Student: The target is a YlxM family DNA-binding protein from Pumilibacter: MKDYTYLALMDIYGDALTEKQRDMLADYYERDYSLSEIADNFGVSRQAVHSAVKQSEESLSEFESKFKIRFFVSEIAKRLQDIKRDCNGCADAAKKVAELEEFIRSVYGTVR

The starting nanobody, numbered sequentially along the chain, is: QVQLVESGGGSVQAGGSLRLSCAASGNTLSILLMGWFRQGPGKEREGVASILRIGGETYYTDSVKGRFTISQDNAKNTIYLQMNSLKPEDTAMYFCAGLVLSLGGGLTLTLSWYWGRGTQVTVSS

Backbone model:
């Protein structure tokens, strides 16, 4: 079974992978190809594709466990949805943007 | 909106050391993560080391662990790569990169990688 939560990690950390790794993961998760179809496309065995996908997934997971950027961005996105909902057609977003900026500073500005 | 400028590249004999610097300018508060990537002759670009701006968590690729050290000076918006015990296989163009979070119109979040132009490191045997 494919774990499609890796799509979000690819969007964030994909440029940290090699081009070959990124292309293979895109075939697997974005284009939803089978291991056999990818193997045919890359001219390698099905087992080689499986191993490469697993290694790439492990790398993406390690990046997120260390850096937590997906988590941080998802928390910002939740707050943006609250701003959009609470404005009720309001044209002046400047005050709500300031509230979001303060949240960002509360995460990044703490040194003590 | 973010510009990255590398410096410190050059030629060195095997076993030697070099220190790379990357200065960020522009909207630097939106940079979440910075790192070093390299591309050797005939090879794909690979990650070398990365550092999280807040908290300073680091990552190193296996081939450089124990030899390279990434660090940052956030007051100067600069990261460094101290490269010790250099080997000929470390020969590559080294790129600074930063992952930037932007808030666009319609309150839409965007994550983008910004790249420097690179600095050449050549290690002779």
């Amino acid at each position: 079974m494919k774990d499609y939560t890796y799509l979000a990690l690819m969007d964030i950390y994909g440029d940290a992978l090699t081009e070959k790794q990124r292309d293979m993961l895109a075939d697997y998760y974005e284009r939803d190809y089978s291991l056999s179809e990818i193997a045919d496309n890359f001219g390698v065995s099905r087992q080689a594709v499986h191993s490469a996908v697993k290694q790439s997934e492990e790398s993406l997971s390690e990046f997120e466990s260390k850096f937590k950027i997906r988590f941080f961005v998802s928390e910002i996105a939740k707050r943006l949805q609250d701003i959009k909902r609470d404005c009720n057609g309001c044209a002046d977003a400047a005050k709500k943007v300031a509230e979001l900026e303060e949240f960002i500073r509360s995460v990044y500005g703490t040194v003590r | 909106q973010v510009q990255l400028v590398e410096s410190g590249g050059g030629s060195v004999q095997a076993g030697g050391s070099l220190r790379l610097s990357c200065a960020a300018s522009g909207n630097t508060l939106s940079i979440l993560l910075m790192g070093w990537f390299r591309q050797g002759p005939g090879k794909e670009r690979e990650g070398v080391a990365s550092i999280l701006r807040i908290g300073g968590e680091t990552y190193y690729t296996d081939s450089v662990k124990g030899r390279f050290t990434i660090s940052q000076d956030n007051a100067k918006n600069t990261i460094y790569l101290q490269m010790n015990s250099l080997k000929p296989e470390d020969t590559a163009m080294y790129f600074c990169a930063g992952l930037v979070l932007s808030l666009g119109g319609g309150l839409t979040l965007t994550l983008s990688w910004y790249w420097g132009r690179g600095t050449q490191v050549t290690v002779s045997s």

All structures and effects of sequence changes here are inferred from computational predictions, not measured.

Is the nanobody's L111V variant predicted to bind the target more strongly?

Tutor: Yes, it appears to bind more strongly. In CDR3, L111 lies against the target's I12 and V73. Valine keeps only V73, but the binder's W113 gains target A16 and its L107 gains target V97. A shorter side chain may let the loop settle closer. This becomes the working design.

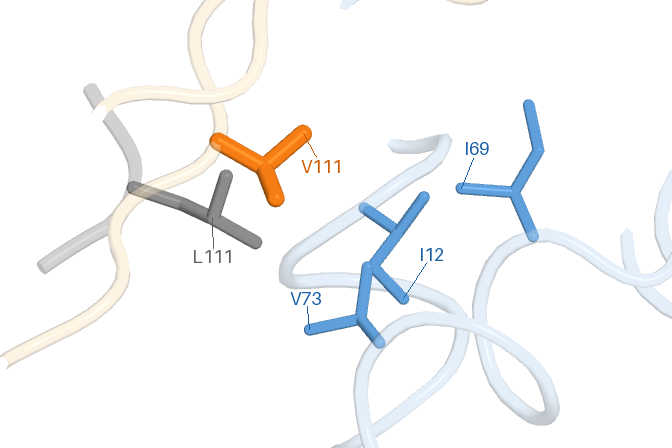
L111V near target I12, I69 and V73, with the old side chain gray, the new one orange and target residues blue. In every panel, a dashed line is a polar contact in that particular model; the text counts only contacts that most of the models share.

Student: What is the verdict on L29V with G104H?

Tutor: Neutral, by prediction. L29 in CDR1 only grazes the target's S106, V107 and Y108, and G104 in CDR3 grazes its E101. Neither replacement makes a lasting contact, so there seems little to lose at these peripheral positions. The working design stays.

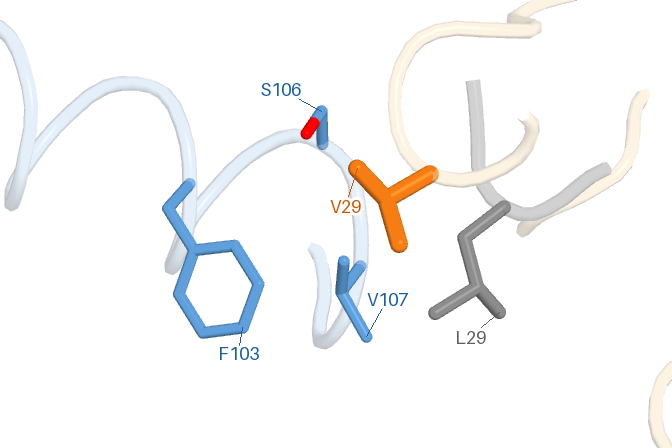
L29V near target F103, S106 and V107.

Student: How would you rate E57P with Y59M for binding?

Tutor: Beneficial, most likely, according to the model. In CDR2, proline gives up the salt bridge from E57 to target K66 but still rests on target F67. Methionine keeps the tyrosine's contacts with target E62, F63 and F67 and adds K66. A flexible, nonpolar chain may suit this aromatic patch, though the changes aren't separated here. Both join the working design.

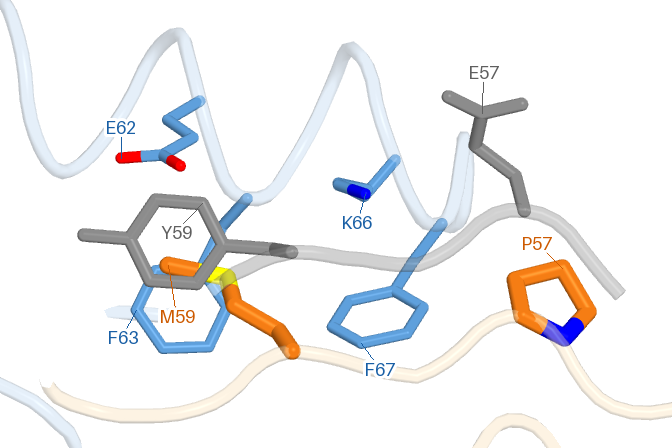
Y59M and E57P with target E62, F63, K66 and F67.

Student: Is it true that I54L with M59Y would leave binding unaffected?

Tutor: No, predicted binding would drop. I54 in CDR2 sits against the target's V107 and Y108, and leucine, branched differently, holds neither. Tyrosine at 59 loses target K66, although the binder's P57 picks it up. Either change could be responsible, and neither is kept.

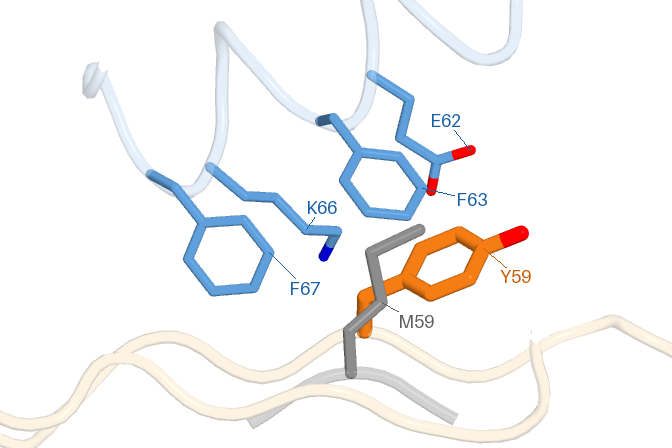
M59Y with target E62, F63, K66 and F67.

Student: Is the L99F variant predicted to bind more strongly?

Tutor: No, it appears to bind more weakly. Both side chains at this CDR3 position touch target I69, but with phenylalanine the nanobody shifts. Its L32 leaves target Y108, and its R45 loses a hydrogen bond to the backbone of target D15. The ring is probably too bulky, so leucine stays.

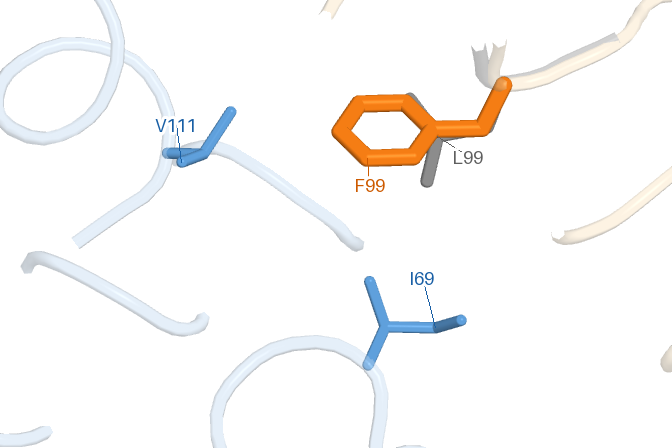
L99F near the target's I69 and V111, with the old binder laid onto the new pose.

Student: Your verdict on M59Y with L107G?

Tutor: Detrimental, the model suggests. Tyrosine reaches the same target residues as methionine this time. In CDR3, however, L107 lies along target L80 and K84, which glycine hardly reaches, and the binder's V111 loses target V73. Removing a hydrophobic side chain and loosening the loop could explain it, but M59Y also featured in the earlier drop. Neither is adopted.

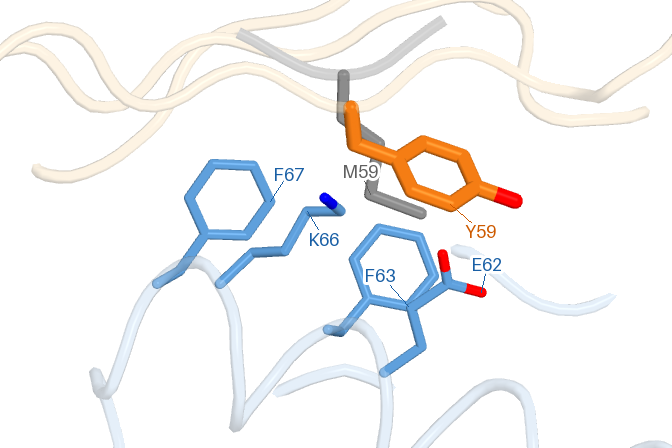
M59Y against target E62, F63, K66 and F67.

Student: How do you rate L33H with L101R?

Tutor: Very harmful, most likely: predicted binding falls sharply, with no reliable placement of the nanobody. L33 in CDR1 had covered target F67 and I69, while L101 in CDR3 had skimmed target F72, V73 and I76. Polar or charged groups plausibly suit these greasy surfaces poorly, but I can't divide the blame. Both leucines stay.

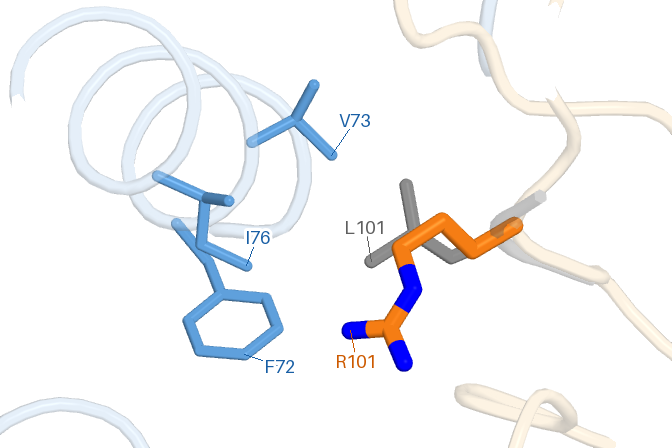
L101R near target F72, V73 and I76, with the variant laid onto the earlier design's pose.

Student: Would L52F leave binding unaffected?

Tutor: No, binding is expected to drop. Leucine and phenylalanine at this CDR2 position both meet target F67 and I69, so the contacts don't explain the loss. Perhaps leucine's shape simply fits better. The working design keeps it.

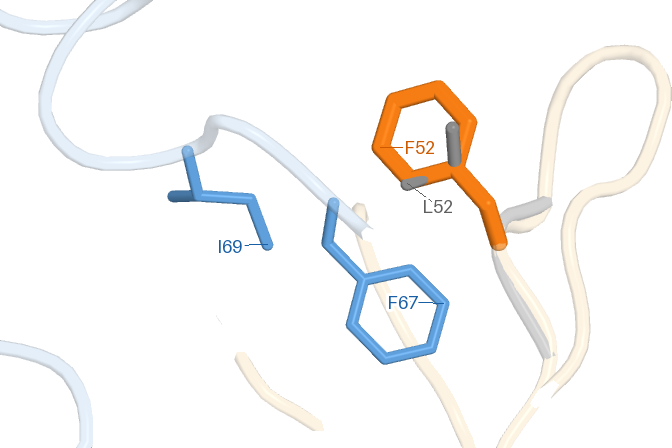
L52F with target F67 and I69, with the old binder laid onto the new pose.

Student: Is the variant with S50M and L103I predicted to bind more strongly?

Tutor: Yes, it appears to. S50 in CDR2 touches only target F67, whereas methionine also reaches A16 and F63, apparently filling a nonpolar space that serine leaves open. In CDR3, isoleucine keeps the leucine's contact with target L80 and adds V97. Either or both may help, and both enter the working design.

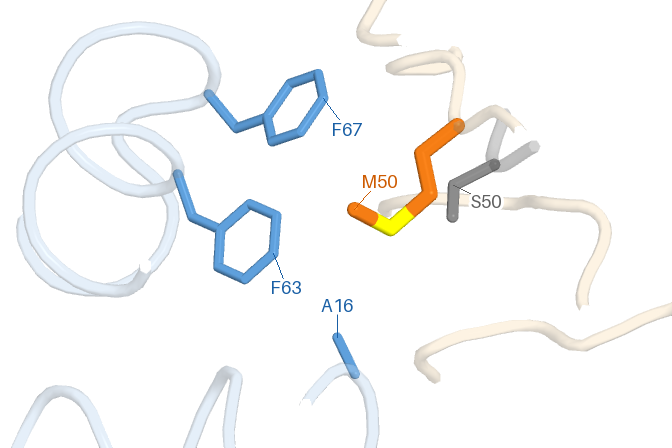
S50M with target A16, F63 and F67.

Student: What's the verdict on L32V with G106N?

Tutor: Neutral in the prediction. L32 in CDR1 rests on target I69 and Y108, while the shorter valine just brushes I69. In CDR3, asparagine loses the glycine's backbone hydrogen bond to target K84. The binder's L101 gains target V73, but the contacts don't really explain why the losses cost so little. The working design is unchanged.

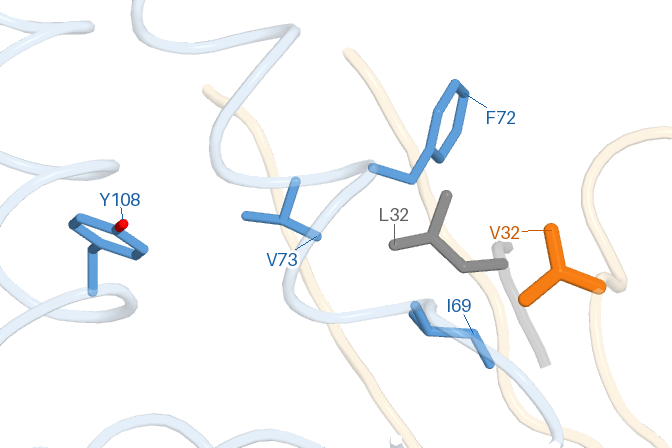
L32V near target I69, F72, V73 and Y108.

Student: How would you rate L101Y with L107V?

Tutor: Neutral, most likely, as modelled. L101 now lies against target I104, and tyrosine does the same. Valine at 107 keeps target V97 and trades K84 for L80, while the binder's G106 loses its hydrogen bond. CDR3 seems able to exchange one nonpolar contact for another. Neither change is carried forward.

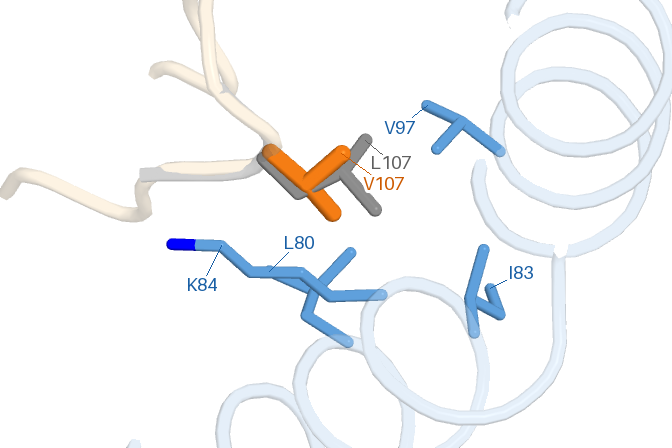
L107V near target L80, I83, K84 and V97.

Student: Is it true that L33Y with L101R would leave binding unaffected?

Tutor: No, predicted binding would fall steeply, again without a dependable pose. Tyrosine may crowd the spot where L33 meets target F67 and I69, and arginine brings charge to where L101 meets target I104. L101R is common to both collapses, but each also replaces L33, so the cause stays open. Both changes are dropped.

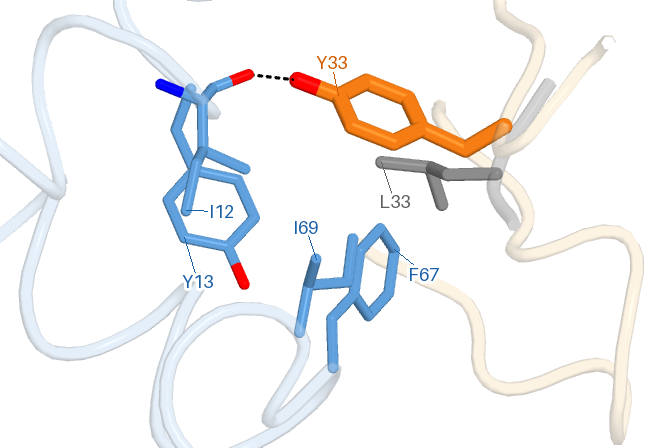
L33Y near target I12, Y13, F67 and I69.

Student: Is the variant with L52K and L101N predicted to bind more strongly?

Tutor: No, it appears to bind more weakly. Lysine still touches target F67 and hydrogen-bonds to its backbone, but loses I69, as does the binder's L33. Asparagine gives up target I104 and only skims I76. A new hydrogen bond seemingly can't repay the lost hydrophobic packing. The working design stands.

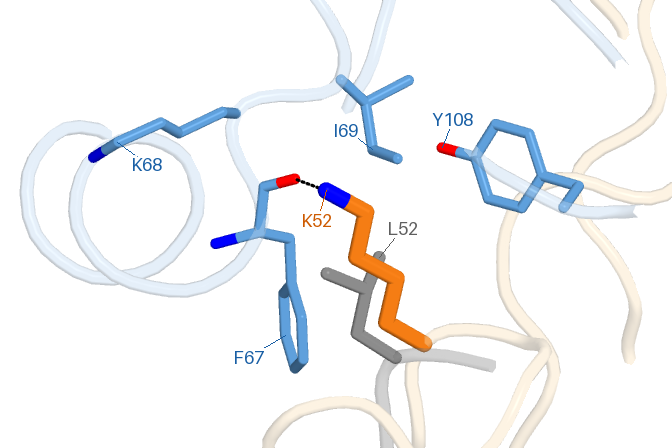
L52K near target F67, K68, I69 and Y108.

Student: And the verdict on L101F with V111T?

Tutor: Predicted to be neutral. Phenylalanine loses target I104 and finds no stable partner, suggesting that this contact is dispensable. V111 currently touches target I12 and V73, and the similarly shaped threonine retains I12. The binder's L107 exchanges target V97 for L80 and I83, which may compensate. Neither change is kept.

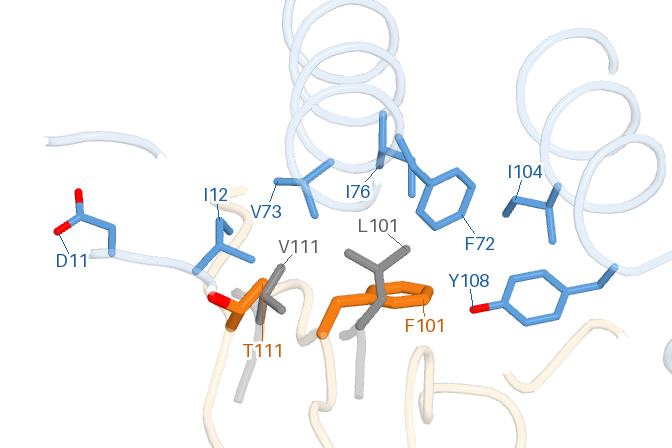
V111T and L101F near target D11, I12, F72, V73, I76, I104 and Y108.

Student: How do you rate P57G with I103L?

Tutor: Harmful, most likely, on these predictions. Proline lies against target K66 and F67, whereas glycine scarcely reaches F67 and may make CDR2 floppier. Going back to leucine at 103 loses target V97 and most of the contact with L80. Packing thins at both sites, so I can't single one out. P57 and I103 stay.

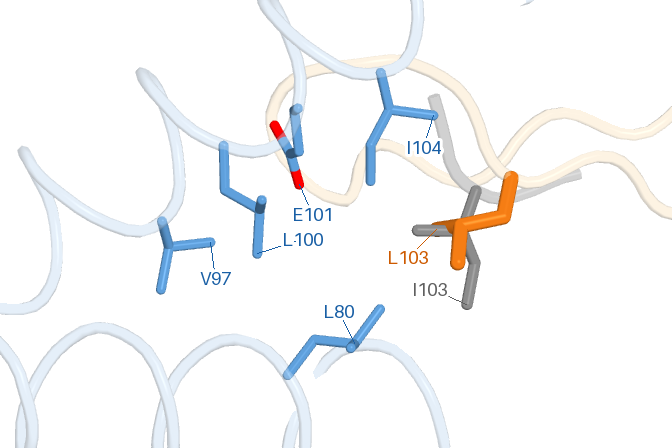
I103L near target L80, V97, L100, E101 and I104.

Student: Would M50S with G55F leave binding unaffected?

Tutor: No, modelled binding would drop. Serine keeps target F67 but gives up A16 and F63, and the nanobody shifts. Position 55 in CDR2 has no consistent target contact as either residue. This fits the idea that M50 fills a useful space, although replacing glycine could also strain the loop. Neither is adopted.

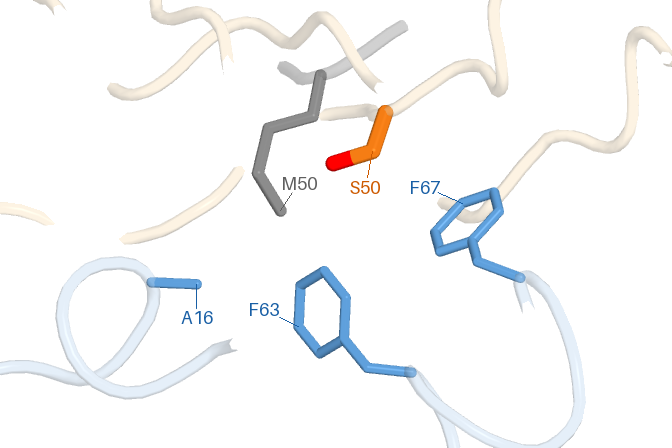
M50S with target A16, F63 and F67.

Student: Is the variant with I54L and P57I predicted to bind more strongly?

Tutor: No, it appears comparable. Leucine again loses target V107 and Y108, and isoleucine at 57 keeps target F67 but not K66. Unless P57I offsets it, I54L costs little, which points tentatively to M59Y as the cause of the drop when those two were paired. The working design stays.

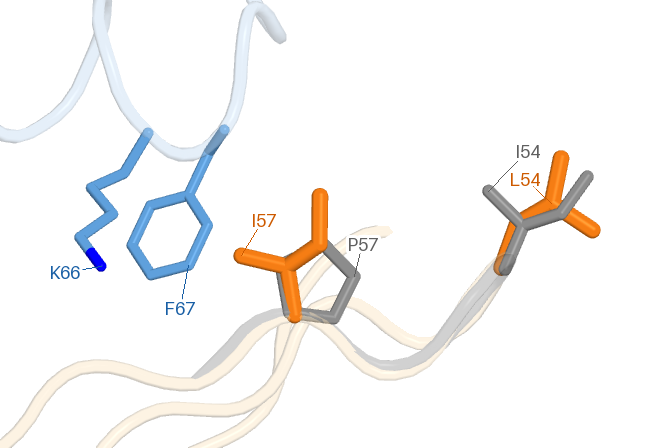
I54L and P57I with target K66 and F67, with the old binder laid onto the new pose.

Student: Which design is best overall?

Tutor: The one carrying S50M, E57P, Y59M, L103I and L111V. It has a confidently modelled interface and is predicted to bind far better than the starting nanobody: QVQLVESGGGSVQAGGSLRLSCAASGNTLSILLMGWFRQGPGKEREGVAMILRIGGPTMYTDSVKGRFTISQDNAKNTIYLQMNSLKPEDTAMYFCAGLVLSIGGGLTLTVSWYWGRGTQVTVSS

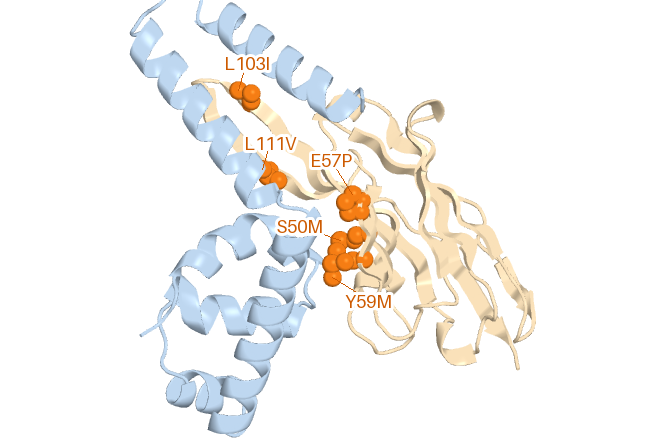
The final complex, with the target pale blue, the binder pale orange and side chains that differ from the start as orange spheres.

Student: So what does this target want from a binder?

Tutor: The predictions favor close-fitting, nonpolar side chains on its helices. Around target F63, F67 and I69, that means leucine at binder positions 33, 52 and 99, flexible methionine at 50 and 59, and proline or perhaps isoleucine at 57, where the salt bridge appears dispensable.

In CDR3, they favor I103, L109 and leucine or valine at 107 along the surface formed by target I76, L80 and V97, with a small branched residue at 111 beside target I12 and V73. The binder's W113 and E44 supply hydrogen bonds to the target's backbone, though neither is varied here.

The predictions argue against phenylalanine at 52 or 99. Less certainly, because these changes come in pairs, they disfavor glycine at 57 or 107, tyrosine at 59, lysine at 52 and asparagine at 101. Above all, they warn against replacing L33 while putting arginine at 101.